The target is a PilZ domain-containing protein from Gammaproteobacteria: MRQHSRFSFRHISSIQVTNRLNGEPMGYVADLSLGGLRLVAKQPLAVGGCYEMVLHVPGHGERVRQIEAVVICQWSRKDSRRDSFEMGFALDRPSAEFTAMVAEQLPRRRKVY

The starting binder is an antibody Fv: VH: QVQLQESGPGLVKPSETLSLTCTVSGFPISKSPWHWVRQAPGKGLEWLGVIDIRGIPIYNTPFTSRLTISVDTSKNQFSLKLSSVTAADTAVYYCARNYRATLGHWGQGTLVTVSS VL: EIVLTQSPDFQSVTPKEKVTITCRASQSVLNSLHWYQQKPDQSPKLLIKHATTLQSGIPSRFSGSGSGTDFTLTINSLEAEDAATYYCQQGYNRYQTFGQGTKLEIK

Modelled complex:
């Protein structure tokens, strides 16, 4: 199985996610890839469910960039030690803004040279 | 295109285990979640559960102690086992594909009768 | 658990008439409410997804409306082939549920 990304960064938990339709918190990002994300939340979402997310991505300075994504929940796992849920999502449709944001989060070592 | 086909015994004795298999063609089973739904004669649709792309199931609450959903990617199949059946488990059983948050592809259904 | 309550349970209808079926959710499902048609001895068929979007291949006399907790399926100018049982289904939270169904028969 192909790892969906070699792209990981050590401090992604600062990306908070809200539901675009009602503004309520959905959780925080635990991992990103070009095609999706892994979310940690206190409430589970439906496997197979379709969600409109707003990712609140810290930008330069104190600005927070808001990136919208429509995603499909691919899997869900309860983390009983933390009383939380971990869920993997795939983009329902391509998003250039999402892709650009993921590219910005890549380790600069891969681009140095 | 994508087709789903349920198979398994049509008659199961009370207290035994109901076992069904859904064979999927035209789509890799590891690329989406899959659902089981049943319908007792003359009754409505009842969601049993879903298996995610990592092979981890989520069961409807009344079935958590009796239901097992599993996947066999080498055969492109997923399965249902329901233990300790009674006449109340007599139903048509459907498998269904998760497609953009909906159940857009269904098997034809298979009737399982629980009778001594 | 999100309970979906359909109304009516049963309706006898005349061809060419407008038919309205409702589905009420016990808590908000936003737009994650879908409608299915089931004819006797057949598998369910997806009609409307995400509350309002007509599934490909479904006649335009079918439409859906609503969001949150109150949803409606409408059949404009009913045809005899529309005699069936209709279900709403929510795919919002961890445990998916169906409404109890609405059976339409032709007078």
């Amino acid at each position: 199985m192909r790892q969906h990304s070699r792209f990981s960064f050590r401090h992604i938990s600062s990306i908070q996610v809200t539901n675009r339709l009602n503004g309520e918190p959905m959780g925080y990002v635990a991992d990103l890839s070009l095609g999706g994300l892994r979310l940690v939340a206190k409430q589970p979402l439906a496997v197979g469910g379709c969600y409109e997310m707003v990712l609140h991505v810290p930008g330069h300075g104190e600005r927070v960039r808001q990136i919208e994504a429509v995603v499909i929940c691919q899997w869900s796992r309860k983390d009983s030690r933390r009383d939380s849920f971990e869920m993997g999502f795939a983009l329902d449709r391509p998003s250039a803004e999402f892709t650009a944001m993921v590219a910005e989060q890549l380790p600069r070592r891969r681009k140095v040279y | 295109q994508v087709q789903l086909q349920e198979s398994g015994p049509g008659l199961v004795k009370p207290s035994e285990t109901l076992s069904l298999t859904c064979t999927v063609s035209g789509f890799p089973i590891s690329k989406s979640p899959w659902h089981w739904v049943r319908q007792a004669p003359g009754k409505g649709l009842e969601w049993l559960g879903v298996i995610d792309i990592r092979g981890i199931p989520i069961y409807n609450t009344p079935f958590t102690s009796r239901l097992t959903i599993s996947v066999d990617t080498s055969k492109n199949q997923f399965s249902l086992k329901l233990s300790s059946v009674t006449a109340a488990d007599t139903a048509v059983y459907y498998c269904a594909r998760n497609y953009r948050a909906t159940l857009g592809h269904w098997g034809q259904g298979t009737l399982v009768t629980v009778s001594s | 658990e999100i309970v979906l309550t359909q109304s009516p349970d049963f309706q006898s209808v005349t061809p060419k008439e407008k038919v309205t079926i409702t589905c009420r959710a016990s808590q908000s499902v936003l737009n994650s409410l879908h409608w299915y048609q089931q004819k006797p001895d057949q598998s369910p068929k997806l009609l409307i997804k995400h509350a309002t979007t007509l599934q490909s291949g479904i006649p335009s006399r079918f439409s859906g409306s609503g969001s949150g907790t109150d949803f409606t399926l409408t059949i404009n100018s009913l045809e005899a082939e529309d005699a069936a049982t209709y279900y709403c289904q929510q795919g919002y939270n961890r445990y998916q549920t169906f409404g109890q169904g609405t059976k339409l028969e032709i007078k």

The site centres on target residues Pro44 to Tyr51, a loop running into a strand. Around them lie Leu21 and Asn22, the strand from Ile72 to Ser76, and the charged pair Asp92 and Arg93. Binder residues are marked heavy-chain or light-chain, and unmarked residues belong to the target. Numbering is sequential along each chain and follows no antibody scheme. All structures and binding effects here, however plausible, are computed rather than measured.

## Variant 1: heavy-chain 53, light-chain 31

Heavy-chain isoleucine 53, which rests against Gln74 and Trp75 and shares a backbone hydrogen bond with Gln74, changes to asparagine. Light-chain asparagine 31, grazing Leu21 and Glu52, changes to lysine. The pair is predicted to be neutral, so the starting design remains the incumbent, the best so far. The new asparagine loses Trp75 but hydrogen-bonds to Gln74, perhaps an even trade. The lysine finds no lasting partner.

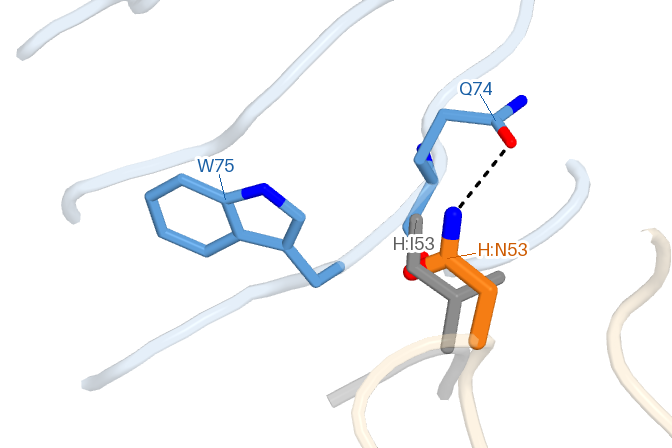
Heavy-chain isoleucine 53 to asparagine beside Gln74 and Trp75, with the old side chain gray, the new one orange and target residues blue. These views use one predicted model apiece and draw its polar contacts as dashes; the discussion ignores those that don't recur across predictions.

## Variant 2: heavy-chain 98, light-chain 50

The mutations are heavy-chain asparagine 98 to tryptophan and light-chain histidine 50 to leucine. The asparagine hydrogen-bonds to the Gly48 backbone, and the histidine touches Cys50. This variant is predicted to bind far worse. No reliable pose emerges, possibly because an indole cannot fit so near the target backbone.

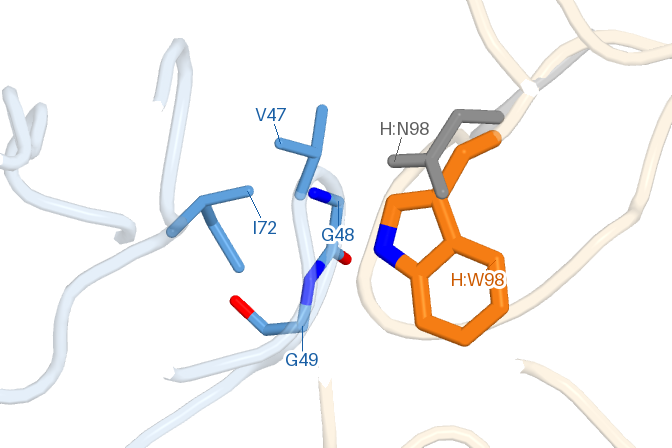
Heavy-chain asparagine 98 to tryptophan, overlaid on the incumbent's pose near Val47, Gly48, Gly49 and Ile72.

## Variant 3: light-chain 91

Light-chain glycine 91, which brushes Ala46, Gly49 and Tyr51, mutates to tryptophan. The change is predicted to be severely damaging. The binding geometry becomes uncertain, suggesting too little room for a large ring.

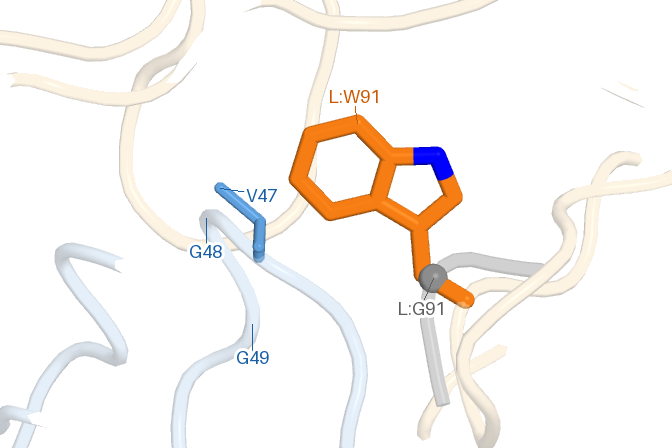
Light-chain glycine 91 to tryptophan, with Val47, Gly48 and Gly49.

## Variant 4: heavy-chain 52, light-chain 93

Heavy-chain aspartate 52 lies against Val47 and Trp75 and hydrogen-bonds to the Ser76 backbone. It changes to isoleucine, while light-chain asparagine 93, skimming Leu45 and Ala46, changes to aspartate. Together they are predicted to destabilize the complex greatly. No dependable structure results, but isoleucine's inability to form that side-chain hydrogen bond may contribute.

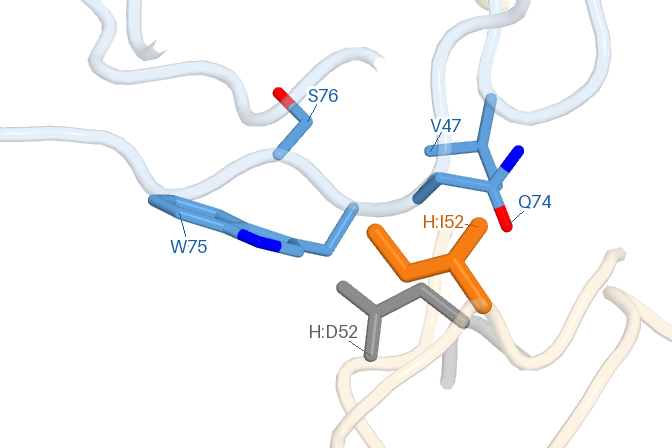
Heavy-chain aspartate 52 to isoleucine, overlaid on the incumbent's pose near Val47, Trp75 and Ser76.

## Variant 5: heavy-chain 58

Heavy-chain isoleucine 58, a neighbour of Val47, is shortened to alanine. The mutation is predicted to be tolerated, without gain, and is not kept. Alanine loses the contact, which may matter little because other heavy-chain residues also cover Val47.

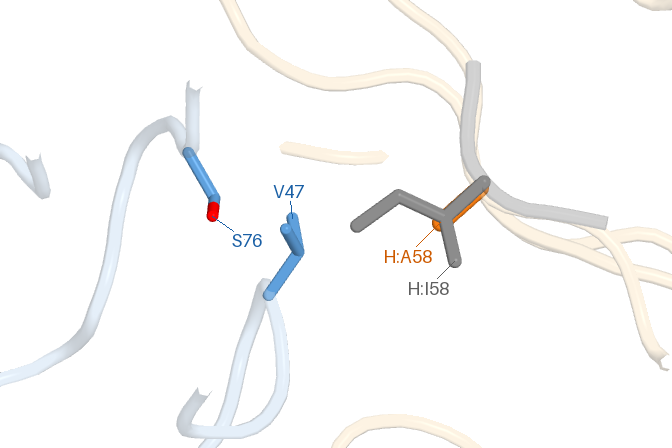
Heavy-chain isoleucine 58 to alanine, with Val47 and Ser76.

## Variant 6: light-chain 30 and 92

Light-chain leucine 30, touching Leu21 and Asn22, changes to tryptophan. Light-chain tyrosine 92, which meets Tyr51 through packing and a backbone hydrogen bond, changes to valine. The combination is predicted to diminish binding sharply. Without a trustworthy pose, crowding at the first site and lost aromatic contact at the second remain conjectures.

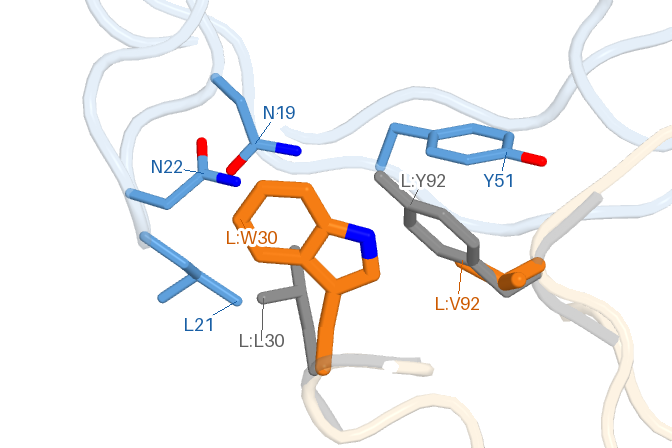
Light-chain leucine 30 to tryptophan and tyrosine 92 to valine, overlaid on the incumbent's pose near Leu21, Asn22 and Tyr51.

## Variant 7: heavy-chain 53 and 101

Heavy-chain isoleucine 53, against Gln74 and Trp75, mutates to glutamine, and heavy-chain alanine 101 to tyrosine. The alanine sits on Gly49 and Cys50, its backbone hydrogen-bonded to that of Gly48. Much worse binding is predicted. The Fv cannot be placed reliably, perhaps because tyrosine prevents this close approach.

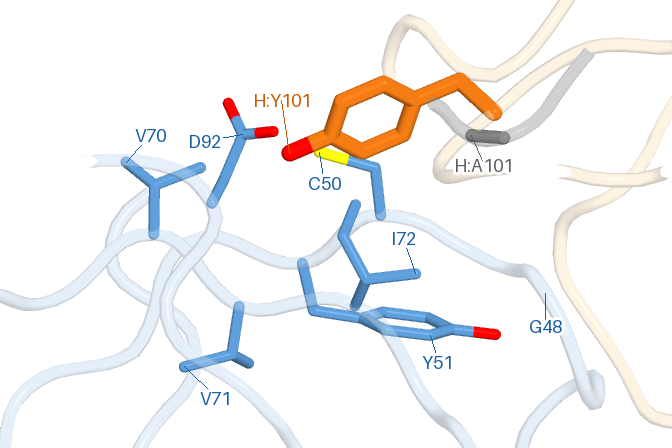
Heavy-chain alanine 101 to tyrosine, overlaid on the incumbent's pose near Gly48, Cys50 and Ile72.

## Variant 8: light-chain 93

Light-chain asparagine 93, in glancing contact with Leu45 and Ala46, changes to proline. This is predicted to be highly deleterious, leaving no convincing pose. Such faint contacts do not explain the loss; proline may distort the loop.

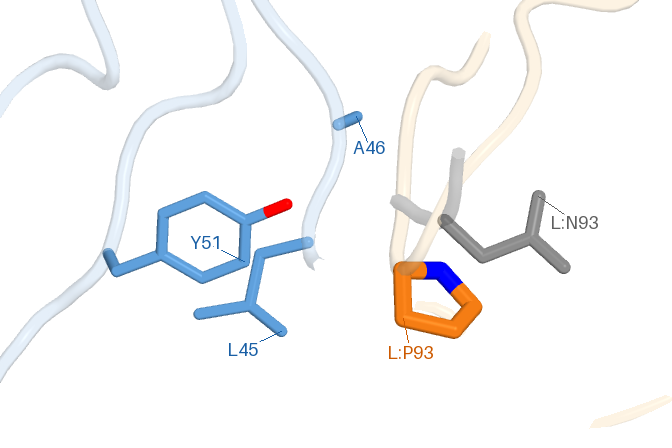
Light-chain asparagine 93 to proline, with Leu45, Ala46 and Tyr51.

## Variant 9: heavy-chain 52, light-chain 94

Heavy-chain aspartate 52, the hydrogen-bond partner of Ser76, changes to methionine, and light-chain arginine 94, lying on Pro44, to isoleucine. The pair is predicted to destabilize the complex severely. The pose is unresolved, and either mutation could be responsible, although the aspartate's hydrogen bond is again a plausible casualty.

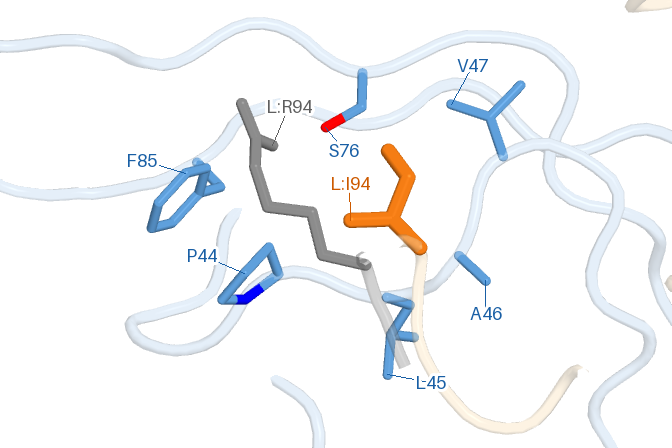
Light-chain arginine 94 to isoleucine, overlaid on the incumbent's pose near Pro44, Leu45 and Ala46.

## Variant 10: light-chain 93 and 94

Light-chain asparagine 93, grazing Leu45 and Ala46, mutates to serine, and light-chain arginine 94, on Pro44, to valine. The variant is predicted to bind better and becomes the incumbent. Serine brushes Ala46, and valine keeps the Pro44 contact. A compact nonpolar group may suit the proline ring, though the two contributions cannot be separated.

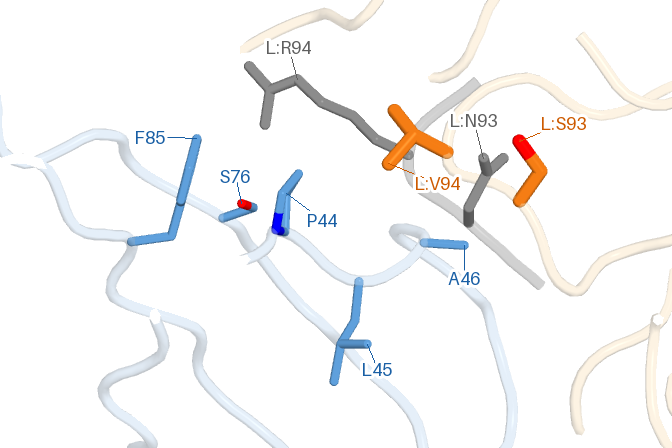
Light-chain asparagine 93 to serine and arginine 94 to valine, with Pro44, Leu45 and Ala46.

## Variant 11: heavy-chain 56

Heavy-chain isoleucine 56, which has no persistent target contact, changes to asparagine. Predicted to be beneficial, the mutation is carried forward. Asparagine just reaches Ser76, while light-chain Val94 gains contact with Leu45. A polar residue may be more comfortable at this edge, but the contacts offer little explanation.

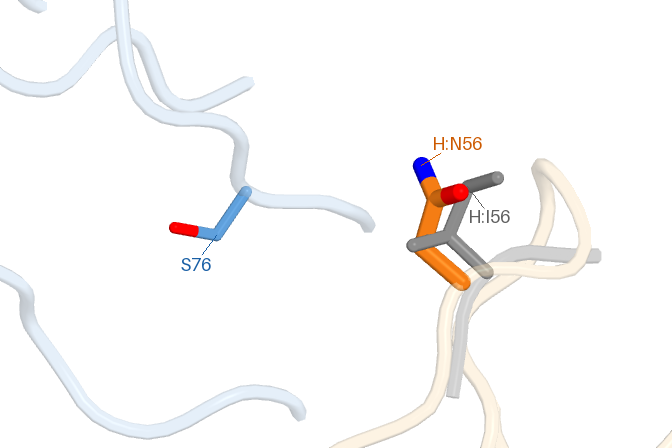
Heavy-chain isoleucine 56 to asparagine, beside Ser76.

## Variant 12: heavy-chain 52 and 98

Heavy-chain aspartate 52 changes to glutamine and heavy-chain asparagine 98 to serine. The originals hydrogen-bond to the backbone at Ser76 and Gly48, respectively. The exchange is predicted to be very damaging. Both bonds disappear, the pose shifts, and heavy-chain Ile53 parts from Gln74. New light-chain contacts with Asn19, Tyr51 and Ala46 apparently cannot compensate.

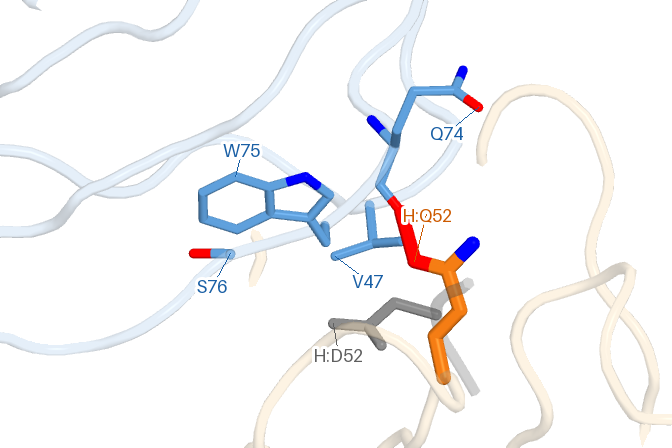
Heavy-chain aspartate 52 to glutamine, with Val47, Gln74, Trp75 and Ser76.

## Variant 13: heavy-chain 101

Heavy-chain alanine 101, resting on Cys50 in the incumbent, grows to valine. This alone is predicted to diminish binding greatly. Valine still touches Cys50, but light-chain Tyr92 loses its hydrogen bond to Tyr51 and light-chain Val94 leaves Leu45. Although the heavy chain gains contacts, the extra methyl groups may wedge the light chain away.

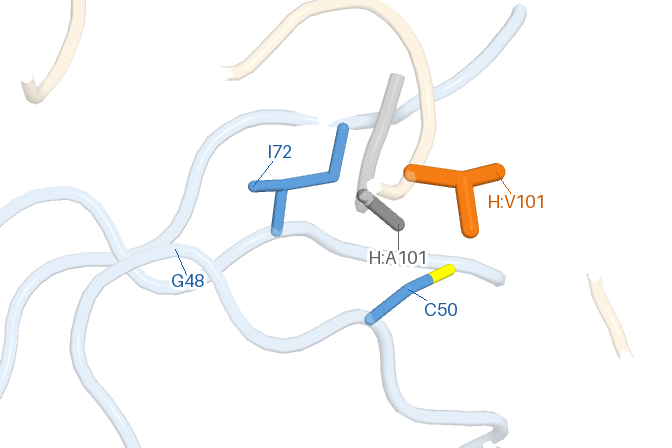
Heavy-chain alanine 101 to valine, with Gly48, Cys50 and Ile72.

## Variant 14: light-chain 94 and 96

Light-chain valine 94, against Pro44 and Leu45, changes to tyrosine. Light-chain glutamine 96, now only grazing Val47, changes to tryptophan. The mutations are predicted to stabilize the complex, and both enter the incumbent. Tyrosine lies on Pro44 and tryptophan on Gly48, while heavy-chain Ile58 regains Val47 and light-chain Tyr92 settles against Tyr51. Flat rings plausibly complement both proline and the bare backbone of glycine.

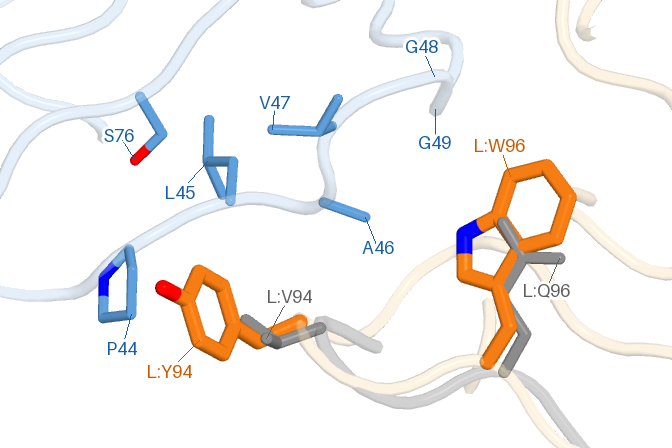
Light-chain valine 94 to tyrosine and glutamine 96 to tryptophan, with Pro44 through Gly49.

## Variant 15: heavy-chain 98 and 100

Heavy-chain asparagine 98, hydrogen-bonded to Gly48, mutates to leucine. Heavy-chain arginine 100, which forms a salt bridge with Asp92 near the like-charged Arg93, mutates to threonine. The result is predicted to bind far worse. Leucine touches Gly48 without the bond, and threonine merely brushes Ile72, so the lost polar interactions are the likely cost.

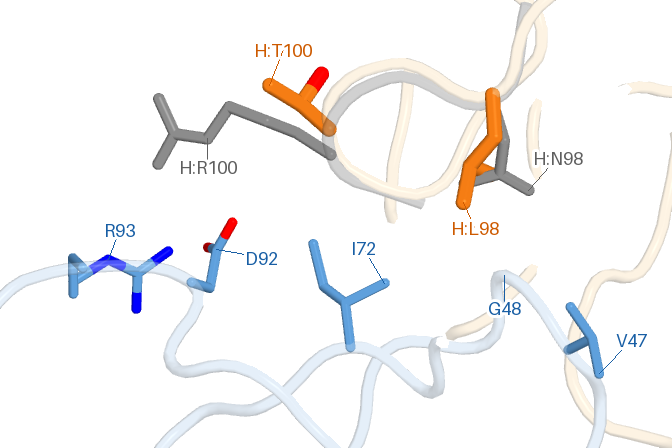
Heavy-chain asparagine 98 to leucine and arginine 100 to threonine, with Gly48, Ile72, Asp92 and Arg93.

## Variant 16: heavy-chain 98, light-chain 91

Heavy-chain asparagine 98, the partner of Gly48, changes to valine, and light-chain glycine 91, skimming Ala46, Gly49 and Tyr51, to asparagine. The pair is predicted to be deleterious. The new asparagine makes only faint contacts, and valine meets Gly48 without a hydrogen bond. That loss may outweigh a new bond from light-chain Trp96 to the Val47 backbone.

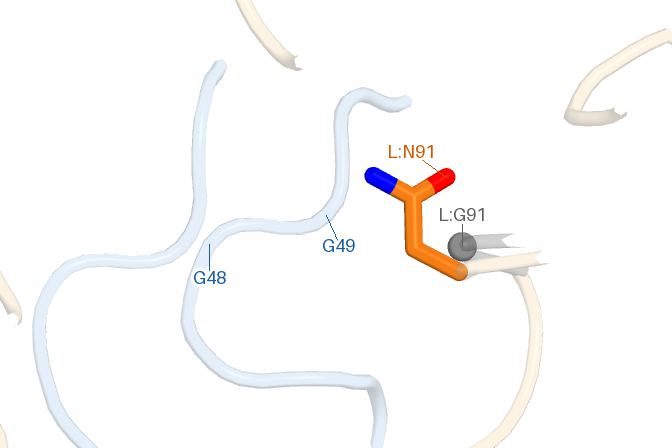
Light-chain glycine 91 to asparagine, with Gly48 and Gly49.

## Variant 17: heavy-chain 100, light-chain 94

Heavy-chain arginine 100, paired with Asp92, changes to threonine, and light-chain tyrosine 94, on Pro44, to aspartate. These mutations are predicted to diminish binding steeply. Threonine touches Ile72 and aspartate stays on Pro44, while light-chain Tyr92 loses its packing against Tyr51. The missing salt bridge and a charge against proline may both count.

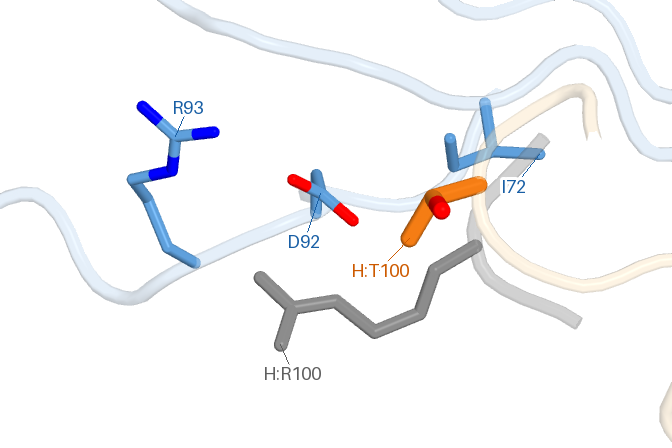
Heavy-chain arginine 100 to threonine, with Ile72, Asp92 and Arg93.

## What the predictions favor

Variant 14 is the best overall and is predicted to bind far better than the starting design. It carries heavy-chain Asn56 and light-chain Ser93, Tyr94 and Trp96.

Its sequence is: VH: QVQLQESGPGLVKPSETLSLTCTVSGFPISKSPWHWVRQAPGKGLEWLGVIDIRGNPIYNTPFTSRLTISVDTSKNQFSLKLSSVTAADTAVYYCARNYRATLGHWGQGTLVTVSS VL: EIVLTQSPDFQSVTPKEKVTITCRASQSVLNSLHWYQQKPDQSPKLLIKHATTLQSGIPSRFSGSGSGTDFTLTINSLEAEDAATYYCQQGYSYYWTFGQGTKLEIK

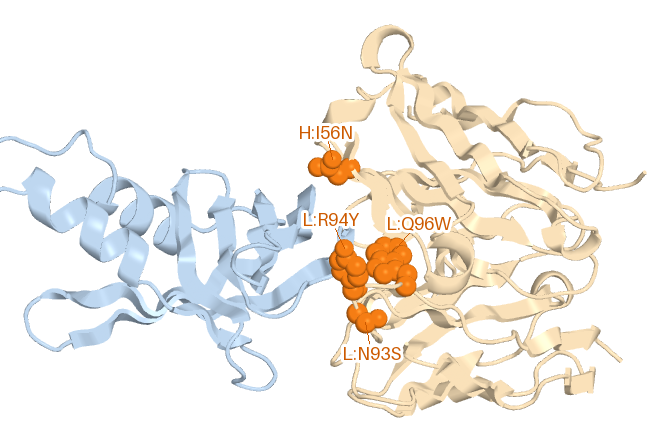
The final complex, with the target pale blue, the binder pale orange and side chains that differ from the start as orange spheres.

The predictions favor a binder that reads the target's exposed backbone with short polar side chains: heavy-chain Asp52 for Ser76 and heavy-chain Asn98 for Gly48. Heavy-chain Arg100 adds a positive charge opposite Asp92. Every variant replacing one of these is predicted to bind worse, though always with a second mutation present.

Around them, the models favor nonpolar cover for Val47 and aromatic rings at light-chain 92, 94 and 96, facing Tyr51, Pro44 and Gly48, although no ring is tested alone. Heavy-chain 56 does better with asparagine than isoleucine, and heavy-chain 58 tolerates trimming.

The clearest things to avoid are tryptophan at light-chain 91, proline at light-chain 93 and added bulk at heavy-chain 101, where even valine is predicted to be very damaging. Small residues at the closest points appear to let the rest of the interface meet.